# Designing a minibinder against a bacterial DUF1905 domain-containing protein

The surface this binder covers is mostly β-strands and the loops beside them, where glycines and hydrophobic side chains lie among lysines and arginines. It belongs to a bacterial DUF1905 domain-containing protein.

Target sequence: MKTYEFDAIIKGQELIDGAFIEFPYVVEEEFGTKGRVKVAVTFDGYEYRGSLVKMGHTCHILGITQKIRKEINKQPGEIVHVVLKKDEEPRVVEVPEDLQEELNKNIEAAEFFKSLSYTNQKKFVSWILSAKKAETRSKRIMDTIFMLKEKEVRP

The binder is a 69-residue minibinder with two helices.

Starting sequence: PPDFEDMTDEQLEEAIPDMIEQLREMAEELAEAADDDDDDDDDDREEFYLFLRFLIEAIIILMRRRARQ

This is the structural model for those sequences.
């Protein structure tokens, strides 16, 4: 996995508050796409996940939000040190142990659960965790296994 | 760089649909994640609003030019 490290001047918008830096490489050559590229980046060591986008016919840029500018105490006209790589790490739902135990017992349900989007996996887990009584939680876990075997994508 | 004041009307008119398409994709991703309380979703929303402001600035510049004709 290739890591890019460079200094960039923070550029600002004229009319509306906004800031960005230019990516000094050709995204099509580096990543094989002309489109939006998700990246993991640090700005002066401050960790951020964002996107390289092409806005108009110029180079790809990386937006610098007000939160980022506050955290690094910098504004347009200043130079920021950038460390960047393509963000290929998938978002992973934390599965509670009792649900995982039941998934381990039913490979069909476990395989279908694995195939779900992050959002739909999170909906099942949140539904189970919201139960206040242990009996209700256990029932929701077993109902989840049943729904997964029936190919239902959310509770 | 989104120096929209340096772009011709034709360049702006060509850029705006591409910006809208990128924002539409981001909005769909945000809508899919809307039921999450993940802090990463807050950063994604702030990024979306930032790029929306880029689009709005481009539109304002184009509208001002057309109003002067």
């Amino acid at each position: 996995m290739k890591t890019y490290e460079f200094d960039a001047i923070i550029k600002g918008q004229e009319l509306i508050d906004g800031a960005f830096i230019e990516f000094p490489y050709v995204v099509e050559e580096e990543f094989g796409t002309k489109g939006r590229v998700k990246v993991a980046v640090t700005f002066d060591g401050y960790e951020y996940r964002g996107s390289l986008v092409k806005m108009g016919h110029t180079c790809h840029i990386l937006g610098i939000t007000q939160k980022i500018r506050k955290e690094i105490n910098k504004q347009p006209g200043e130079i920021v040190h950038v460390v960047l790589k393509k963000d290929e790490e998938p978002r992973v739902v934390e599965v509670p142990e009792d649900l995982q135990e039941e998934l381990n017992k039913n490979i069909e349900a476990a395989e279908f659960f694995k195939s779900l989007s992050y959002t739909n996996q999170k909906k099942f887990v949140s539904w189970i965790l919201s139960a206040k009584k242990a009996e209700t939680r256990s029932k929701r876990i077993m109902d989840t296994i049943f729904m997964l075997k029936e190919k239902e994508v959310r509770p | 760089p989104p120096d929209f004041e340096d772009m011709t009307d034709e360049q702006l008119e060509e850029a705006i649909p591409d910006m809208i398409e990128q924002l539409r994709e981001m909005a769909e991703e945000l809508a899919e994640a809307a039921d999450d309380d993940d802090d990463d979703d807050d950063d994604d929303r702030e990024e979306f609003y930032l790029f929306l402001r880029f689009l709005i600035e481009a539109i304002i510049i184009l509208m001002r030019r057309r109003a002067r004709q």

All structures and outcomes here are computed predictions, and none comes from an experiment. Each variant is made from, and compared with, the best design so far, called the baseline.

Variant 1. P1S replaces the binder's first residue, a loop proline resting on target Phe20. Computed against the baseline, the outcome is flat for binding. Ser1 keeps the Phe20 contact and hydrogen-bonds to target Glu22, but a bond at a flexible chain end may be worth little. The baseline stands.

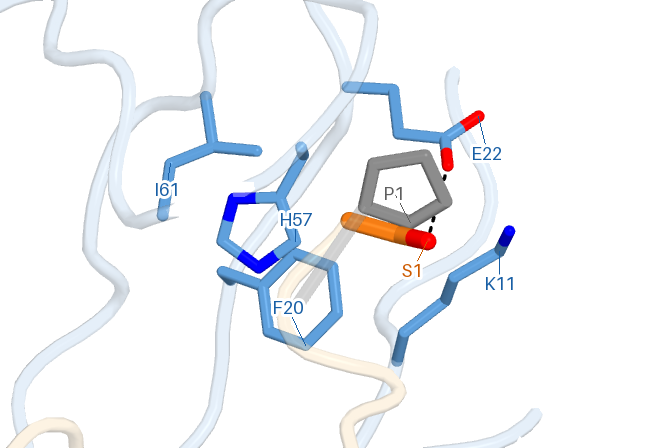
P1S near target Phe20 and Glu22, with the old side chain gray, the new one orange and target residues blue. Only one of the repeated predictions is pictured each time, with dashes for its possible hydrogen bonds; the discussion ignores those that don't recur across predictions.

Variant 2. A58L enlarges an alanine in the binder's second helix that has no consistent contact with the target. Given A58L, the model would expect improved binding. Leu58 reaches target Met55, and the binder resettles, bringing its Phe4 against target Gln13, Phe20 and Met55. The branched side chain probably fills hydrophobic space that alanine cannot, though the rearrangement may contribute too. This variant becomes the baseline.

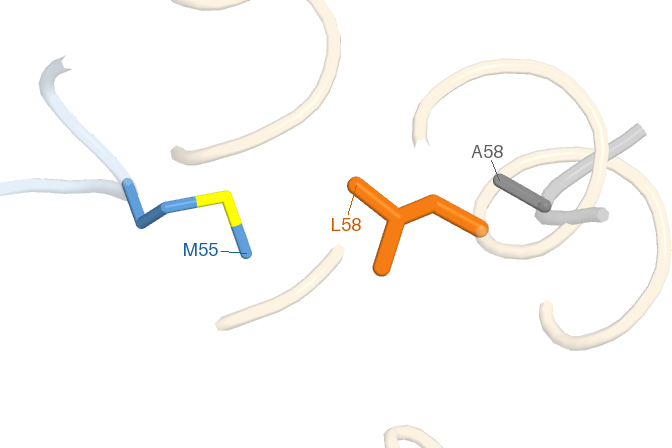
A58L beside target Met55.

Variant 3. E47F replaces a second-helix glutamate that lies against target Gly50 and hydrogen-bonds to the backbone of Ser51. With E47F introduced, the predicted affinity falls. Phe47 instead contacts target Val53, Ile61, Leu62 and Gly63, and the binder moves, separating its Phe4 from target Gln13 and Phe20. The new hydrophobic contacts apparently do not repay the loss of a polar anchor on the strand. Glu47 stays.

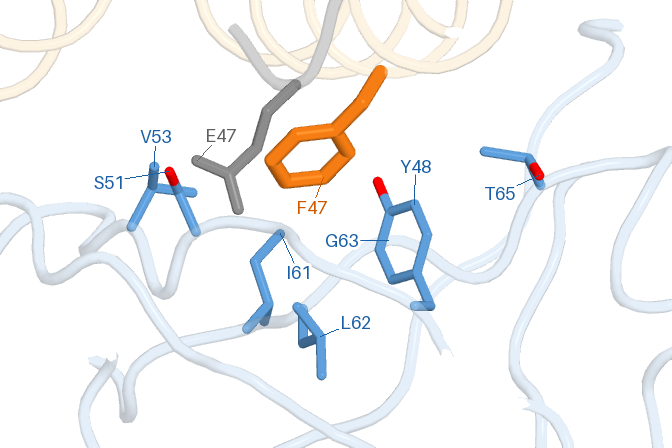
E47F among target Ser51, Val53, Ile61, Leu62 and Gly63.

Variant 4. E32D shortens a first-helix glutamate that only grazes target Ser117 and Thr119. Under this variant, interaction with the target is predicted to be unaffected. Asp32 settles against Thr119 with the same charge as before, a peripheral change that seems to matter little. It is not adopted.

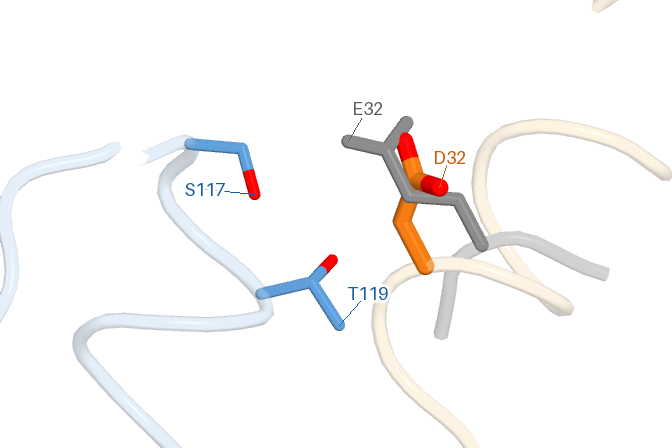
E32D near target Ser117 and Thr119.

Variant 5. E29H replaces a first-helix glutamate that forms salt bridges with target Arg36 and Lys38. Modelled affinity following E29H, with the baseline as reference, decreases sharply. His29 finds no lasting partner, and the binder changes position, with its Phe4 losing hold. Histidine is mostly uncharged at neutral pH, so it probably cannot satisfy this basic patch, and a new bridge from binder Asp44 to target Lys38 does not compensate. Glu29 is kept.

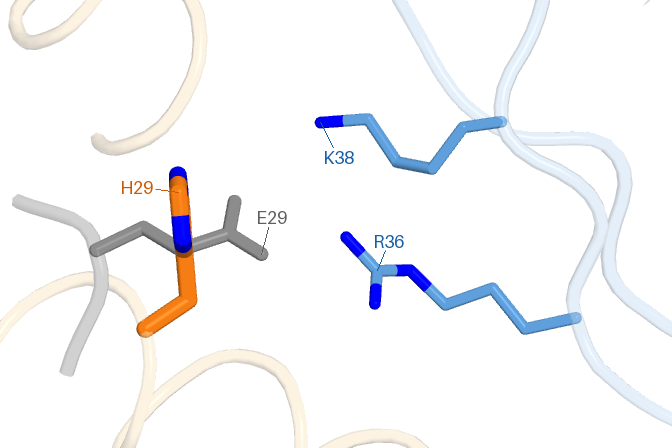
E29H with target Arg36 and Lys38.

Variant 6. E32L puts a hydrophobic side chain in place of the glutamate that skims target Ser117 and Thr119. Seemingly, this variant's predicted affinity is about the same as the baseline's. Leu32 meets target Thr119 and Lys122, and binder Glu28 gains a salt bridge to target Lys123. With aspartate and leucine both tolerated, position 32 looks too marginal to matter much. The baseline is unchanged.

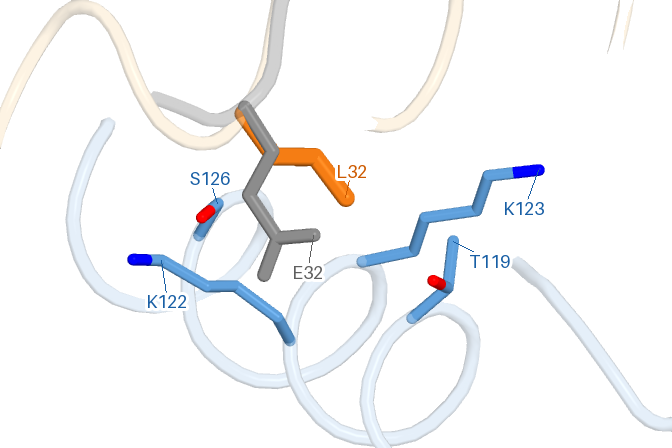
E32L near target Thr119, Lys122 and Lys123.

Variant 7. M19Q replaces a first-helix methionine lying against target Val53 and Met55. The computed outcome is neutral for binding. Gln19 stays by Met55 and hydrogen-bonds to the backbone of target Lys54, while binder Ala15 and Leu58 lose touch with Met55. The polar gain may roughly offset the lost packing. Met19 remains.

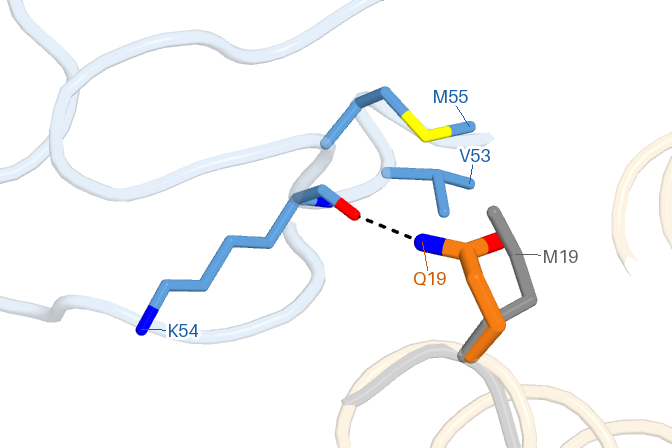
M19Q beside target Val53, Lys54 and Met55.

Variant 8. F4L swaps the binder's loop phenylalanine, which contacts target Gln13, Phe20 and Met55, for leucine. The model expects essentially unaltered binding. Leu4 only brushes target Gln13, Ile16 and Met55, while binder Glu57 gains contact with Ile16. This suggests that the aromatic ring is dispensable, even though it sits at the interface. The mutation is not carried forward.

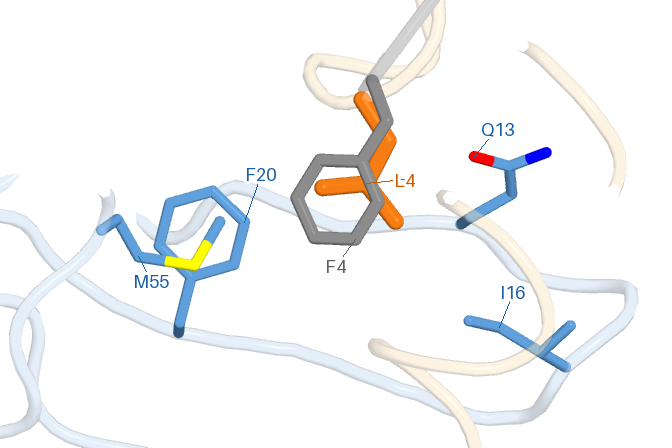
F4L near target Gln13, Ile16, Phe20 and Met55.

Variant 9. E57L replaces a second-helix glutamate that, in the current baseline, makes only glancing contact with target Gln13, Leu15 and Ile16. With E57L introduced, the predicted affinity rises. Leu57 nestles against Gln13 and Ile16, and farther away binder Glu21 gains a salt bridge to target Arg154. A leucine probably suits this greasy loop better than a carboxylate with no firm partner. The baseline now carries A58L+E57L.

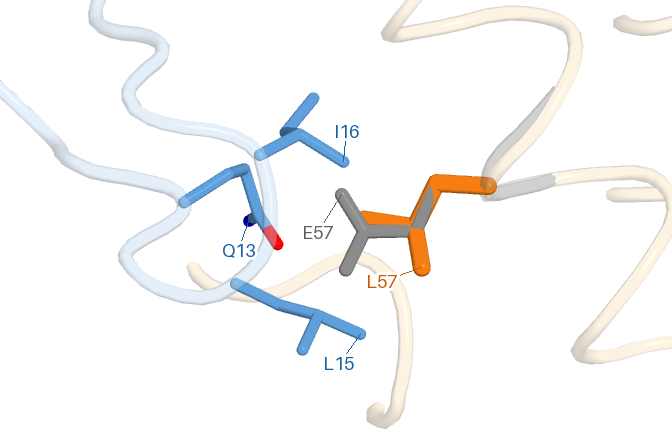
E57L beside target Gln13, Leu15 and Ile16.

Variant 10. E47M replaces the glutamate that now hydrogen-bonds to target Tyr48 and the Ser51 backbone while resting on Gly50. Under this variant, interaction with the target is predicted to be disfavoured. Met47 lies against target Gly63 and Thr65 instead, and the binder is displaced. Flexible methionine fares poorly, as rigid phenylalanine did, which points to the lost hydrogen bonding as the shared cause. Glu47 is retained.

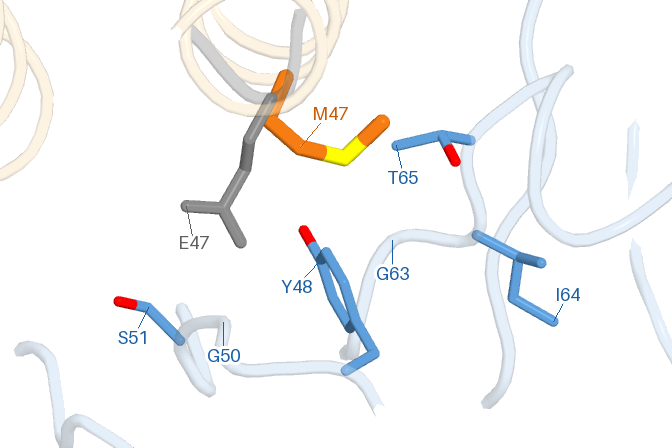
E47M among target Tyr48, Gly50, Ser51, Gly63 and Thr65.

Variant 11. D39K reverses the charge of a second-helix aspartate with no regular target partner. Modelled affinity following D39K is maintained. Lys39 also stays clear of the target, which probably explains the indifference, although binder Glu47 loses its hydrogen bond to target Tyr48. The baseline holds.

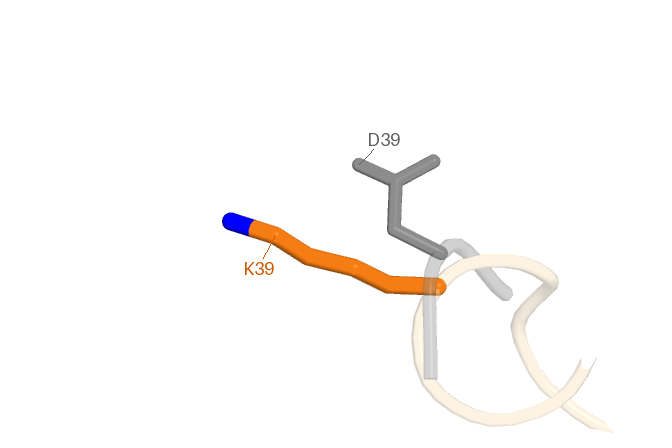
D39K, with no target residue close enough to be drawn.

Variant 12. P1S is tried on the current baseline, where binder Pro1 touches target Cys59. The variant's predicted affinity appears about the same. Ser1 hovers near target Lys11 and Glu22, and the bridge from binder Glu21 to target Arg154 disappears. Neither the chain end nor that bridge seems to bear much load. Pro1 stays.

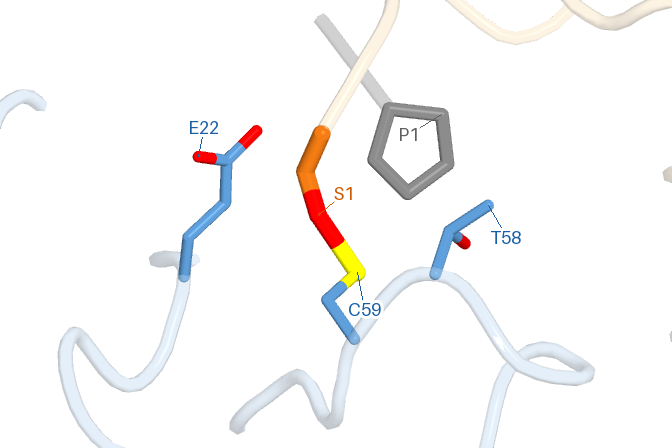
P1S near target Glu22, Thr58 and Cys59.

Variant 13. D18E lengthens a first-helix aspartate that contacts target Lys54 and hydrogen-bonds to the Gly56 backbone. Computed against the baseline, the outcome is flat for binding. Glu18 gives up the hydrogen bond but remains against Lys54, so an acid near that lysine may be enough. The mutation is set aside.

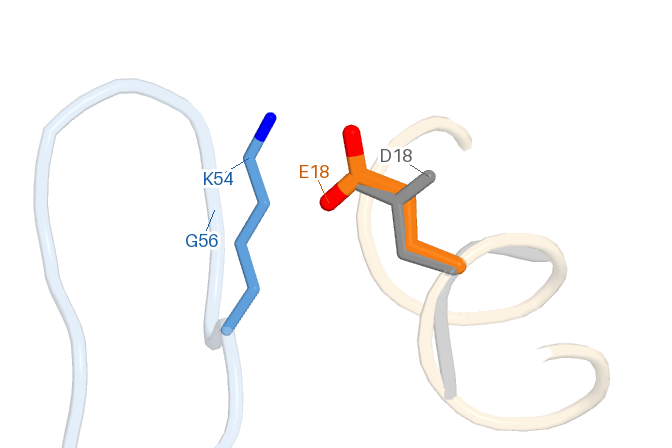
D18E beside target Lys54 and Gly56.

Variant 14. Q22D replaces a first-helix glutamine that contacts target Arg36, Val53 and Lys54 and hydrogen-bonds to the Lys54 backbone. Given Q22D, the model would expect diminished binding. Asp22 touches only Arg36, and binder Asp18 and Met19 lose contact with target Lys54 and Val53, respectively. Although its charge suits the basic surroundings, aspartate is shorter and cannot donate a hydrogen bond, so it probably fails to hold the strand. Gln22 is kept.

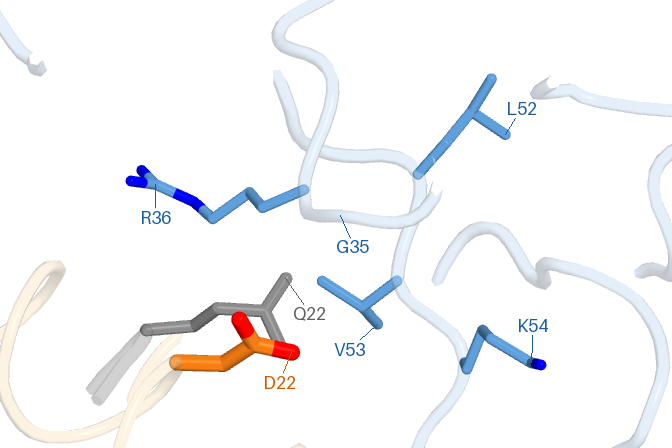
Q22D among target Arg36, Val53 and Lys54.

Variant 15. R53K replaces a second-helix arginine that rests on target Ile16 and hydrogen-bonds to the backbones of Ile16 and Asp17. With R53K introduced, the predicted affinity holds steady. Lys53 keeps both interactions with Ile16 but loses the bond to Asp17. A long side chain ending in a positively charged donor seems sufficient. Arg53 remains.

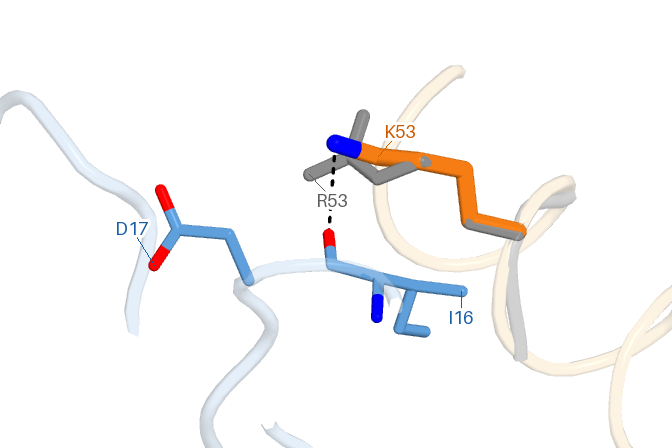
R53K beside target Ile16 and Asp17.

Variant 16. E14Y replaces a first-helix glutamate lying against target His57. Under this variant, interaction with the target is predicted to be largely unaffected. Tyr14 meets the same histidine, while binder Gln11 gains target Thr58 and binder Arg53 lets go of target Ile16. This edge position appears to accept quite different chemistries. The baseline is unchanged.

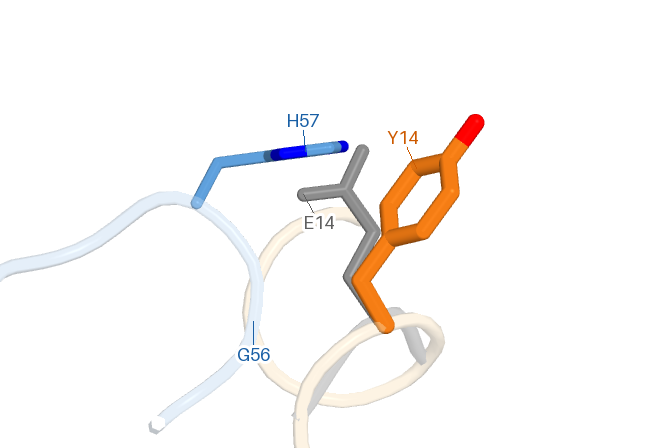
E14Y near target Gly56 and His57.

Variant 17. L50Y replaces a second-helix leucine seated on target Gly18, Gly63 and Thr65. Modelled affinity following L50Y decreases steeply. Tyr50 keeps those neighbours and even hydrogen-bonds to the backbones of target Ala19 and Ile64, but the binder shifts and loses contacts with target Cys59 and Arg154. The local contacts alone do not explain the drop. Possibly the ring is too bulky for a spot where glycines let the helix approach closely. Leu50 stays.

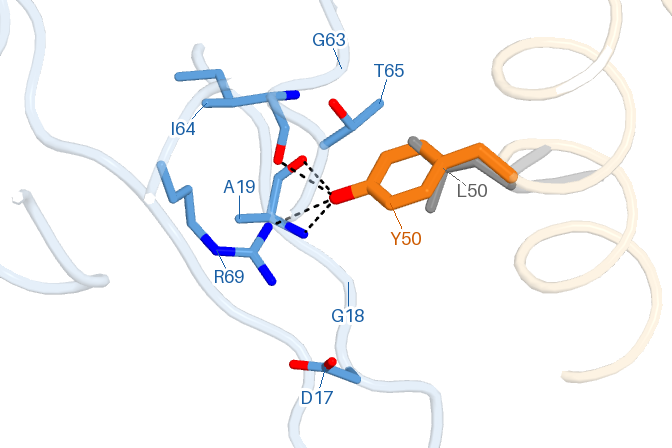
L50Y among target Gly18, Ala19, Gly63, Ile64 and Thr65.

Variant 18. E25S replaces a first-helix glutamate that forms a salt bridge with target Arg36. Seemingly, this variant's predicted affinity is lower than the baseline's. Ser25 still hydrogen-bonds to Arg36, but the charge pairing is gone, as is the bridge from binder Glu21 to target Arg154. As at position 29, the basic patch appears to need a negative charge. Glu25 is retained.

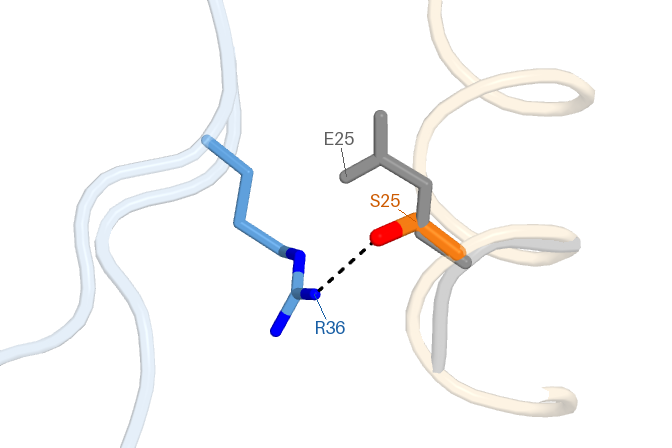
E25S beside target Arg36.

Variant 19. F54S replaces a second-helix phenylalanine surrounded by target Gln13, Ile16, Gly18, Ala19, Phe20 and Ile61. The computed outcome is negative for binding. Ser54 touches only target Met55, and binder Phe51 loses contact with target Gly63. The small polar side chain probably leaves a largely hydrophobic pocket unfilled. Phe54 is kept.

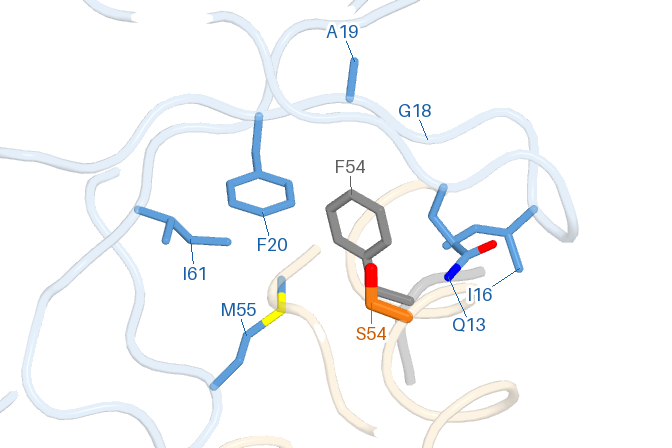
F54S among target Gln13, Ile16, Phe20, Met55 and Ile61.

The best design overall is variant 9, carrying A58L+E57L. It is predicted to bind far better than the starting design, and its interface is modelled with confidence.

Final sequence: PPDFEDMTDEQLEEAIPDMIEQLREMAEELAEAADDDDDDDDDDREEFYLFLRFLILLIIILMRRRARQ

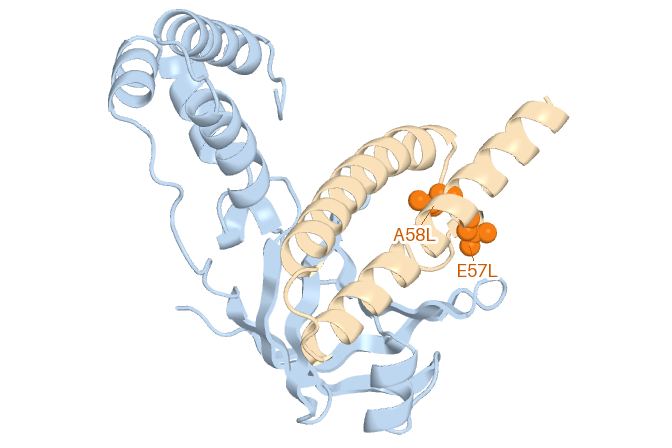
The final complex, with the target pale blue, the binder pale orange and the side chains that differ from the start as orange spheres.

Against this target, the predictions favour a hydrophobic face on the binder's second helix: leucine at 50 over target Gly18 and Gly63, a large nonpolar ring at 54 beside target Phe20 and Ile61, and leucines at 57 and 58 against target Ile16 and Met55. Around that face they favour glutamates at 25 and 29 for the basic patch of target Arg36 and Lys38. They also favour side chains that can hydrogen-bond to the target's backbone, with Gln22 reaching target Lys54 and Glu47 reaching target Ser51.

Binder positions 1, 4, 14, 18, 19, 32, 39 and 53 tolerate the substitutions tried, without predicted gain. The changes to avoid are removing the charge at 25 or 29, shortening 22 to aspartate, making 47 hydrophobic, enlarging 50 to tyrosine and shrinking 54 to serine, even where the replacement makes new contacts of its own.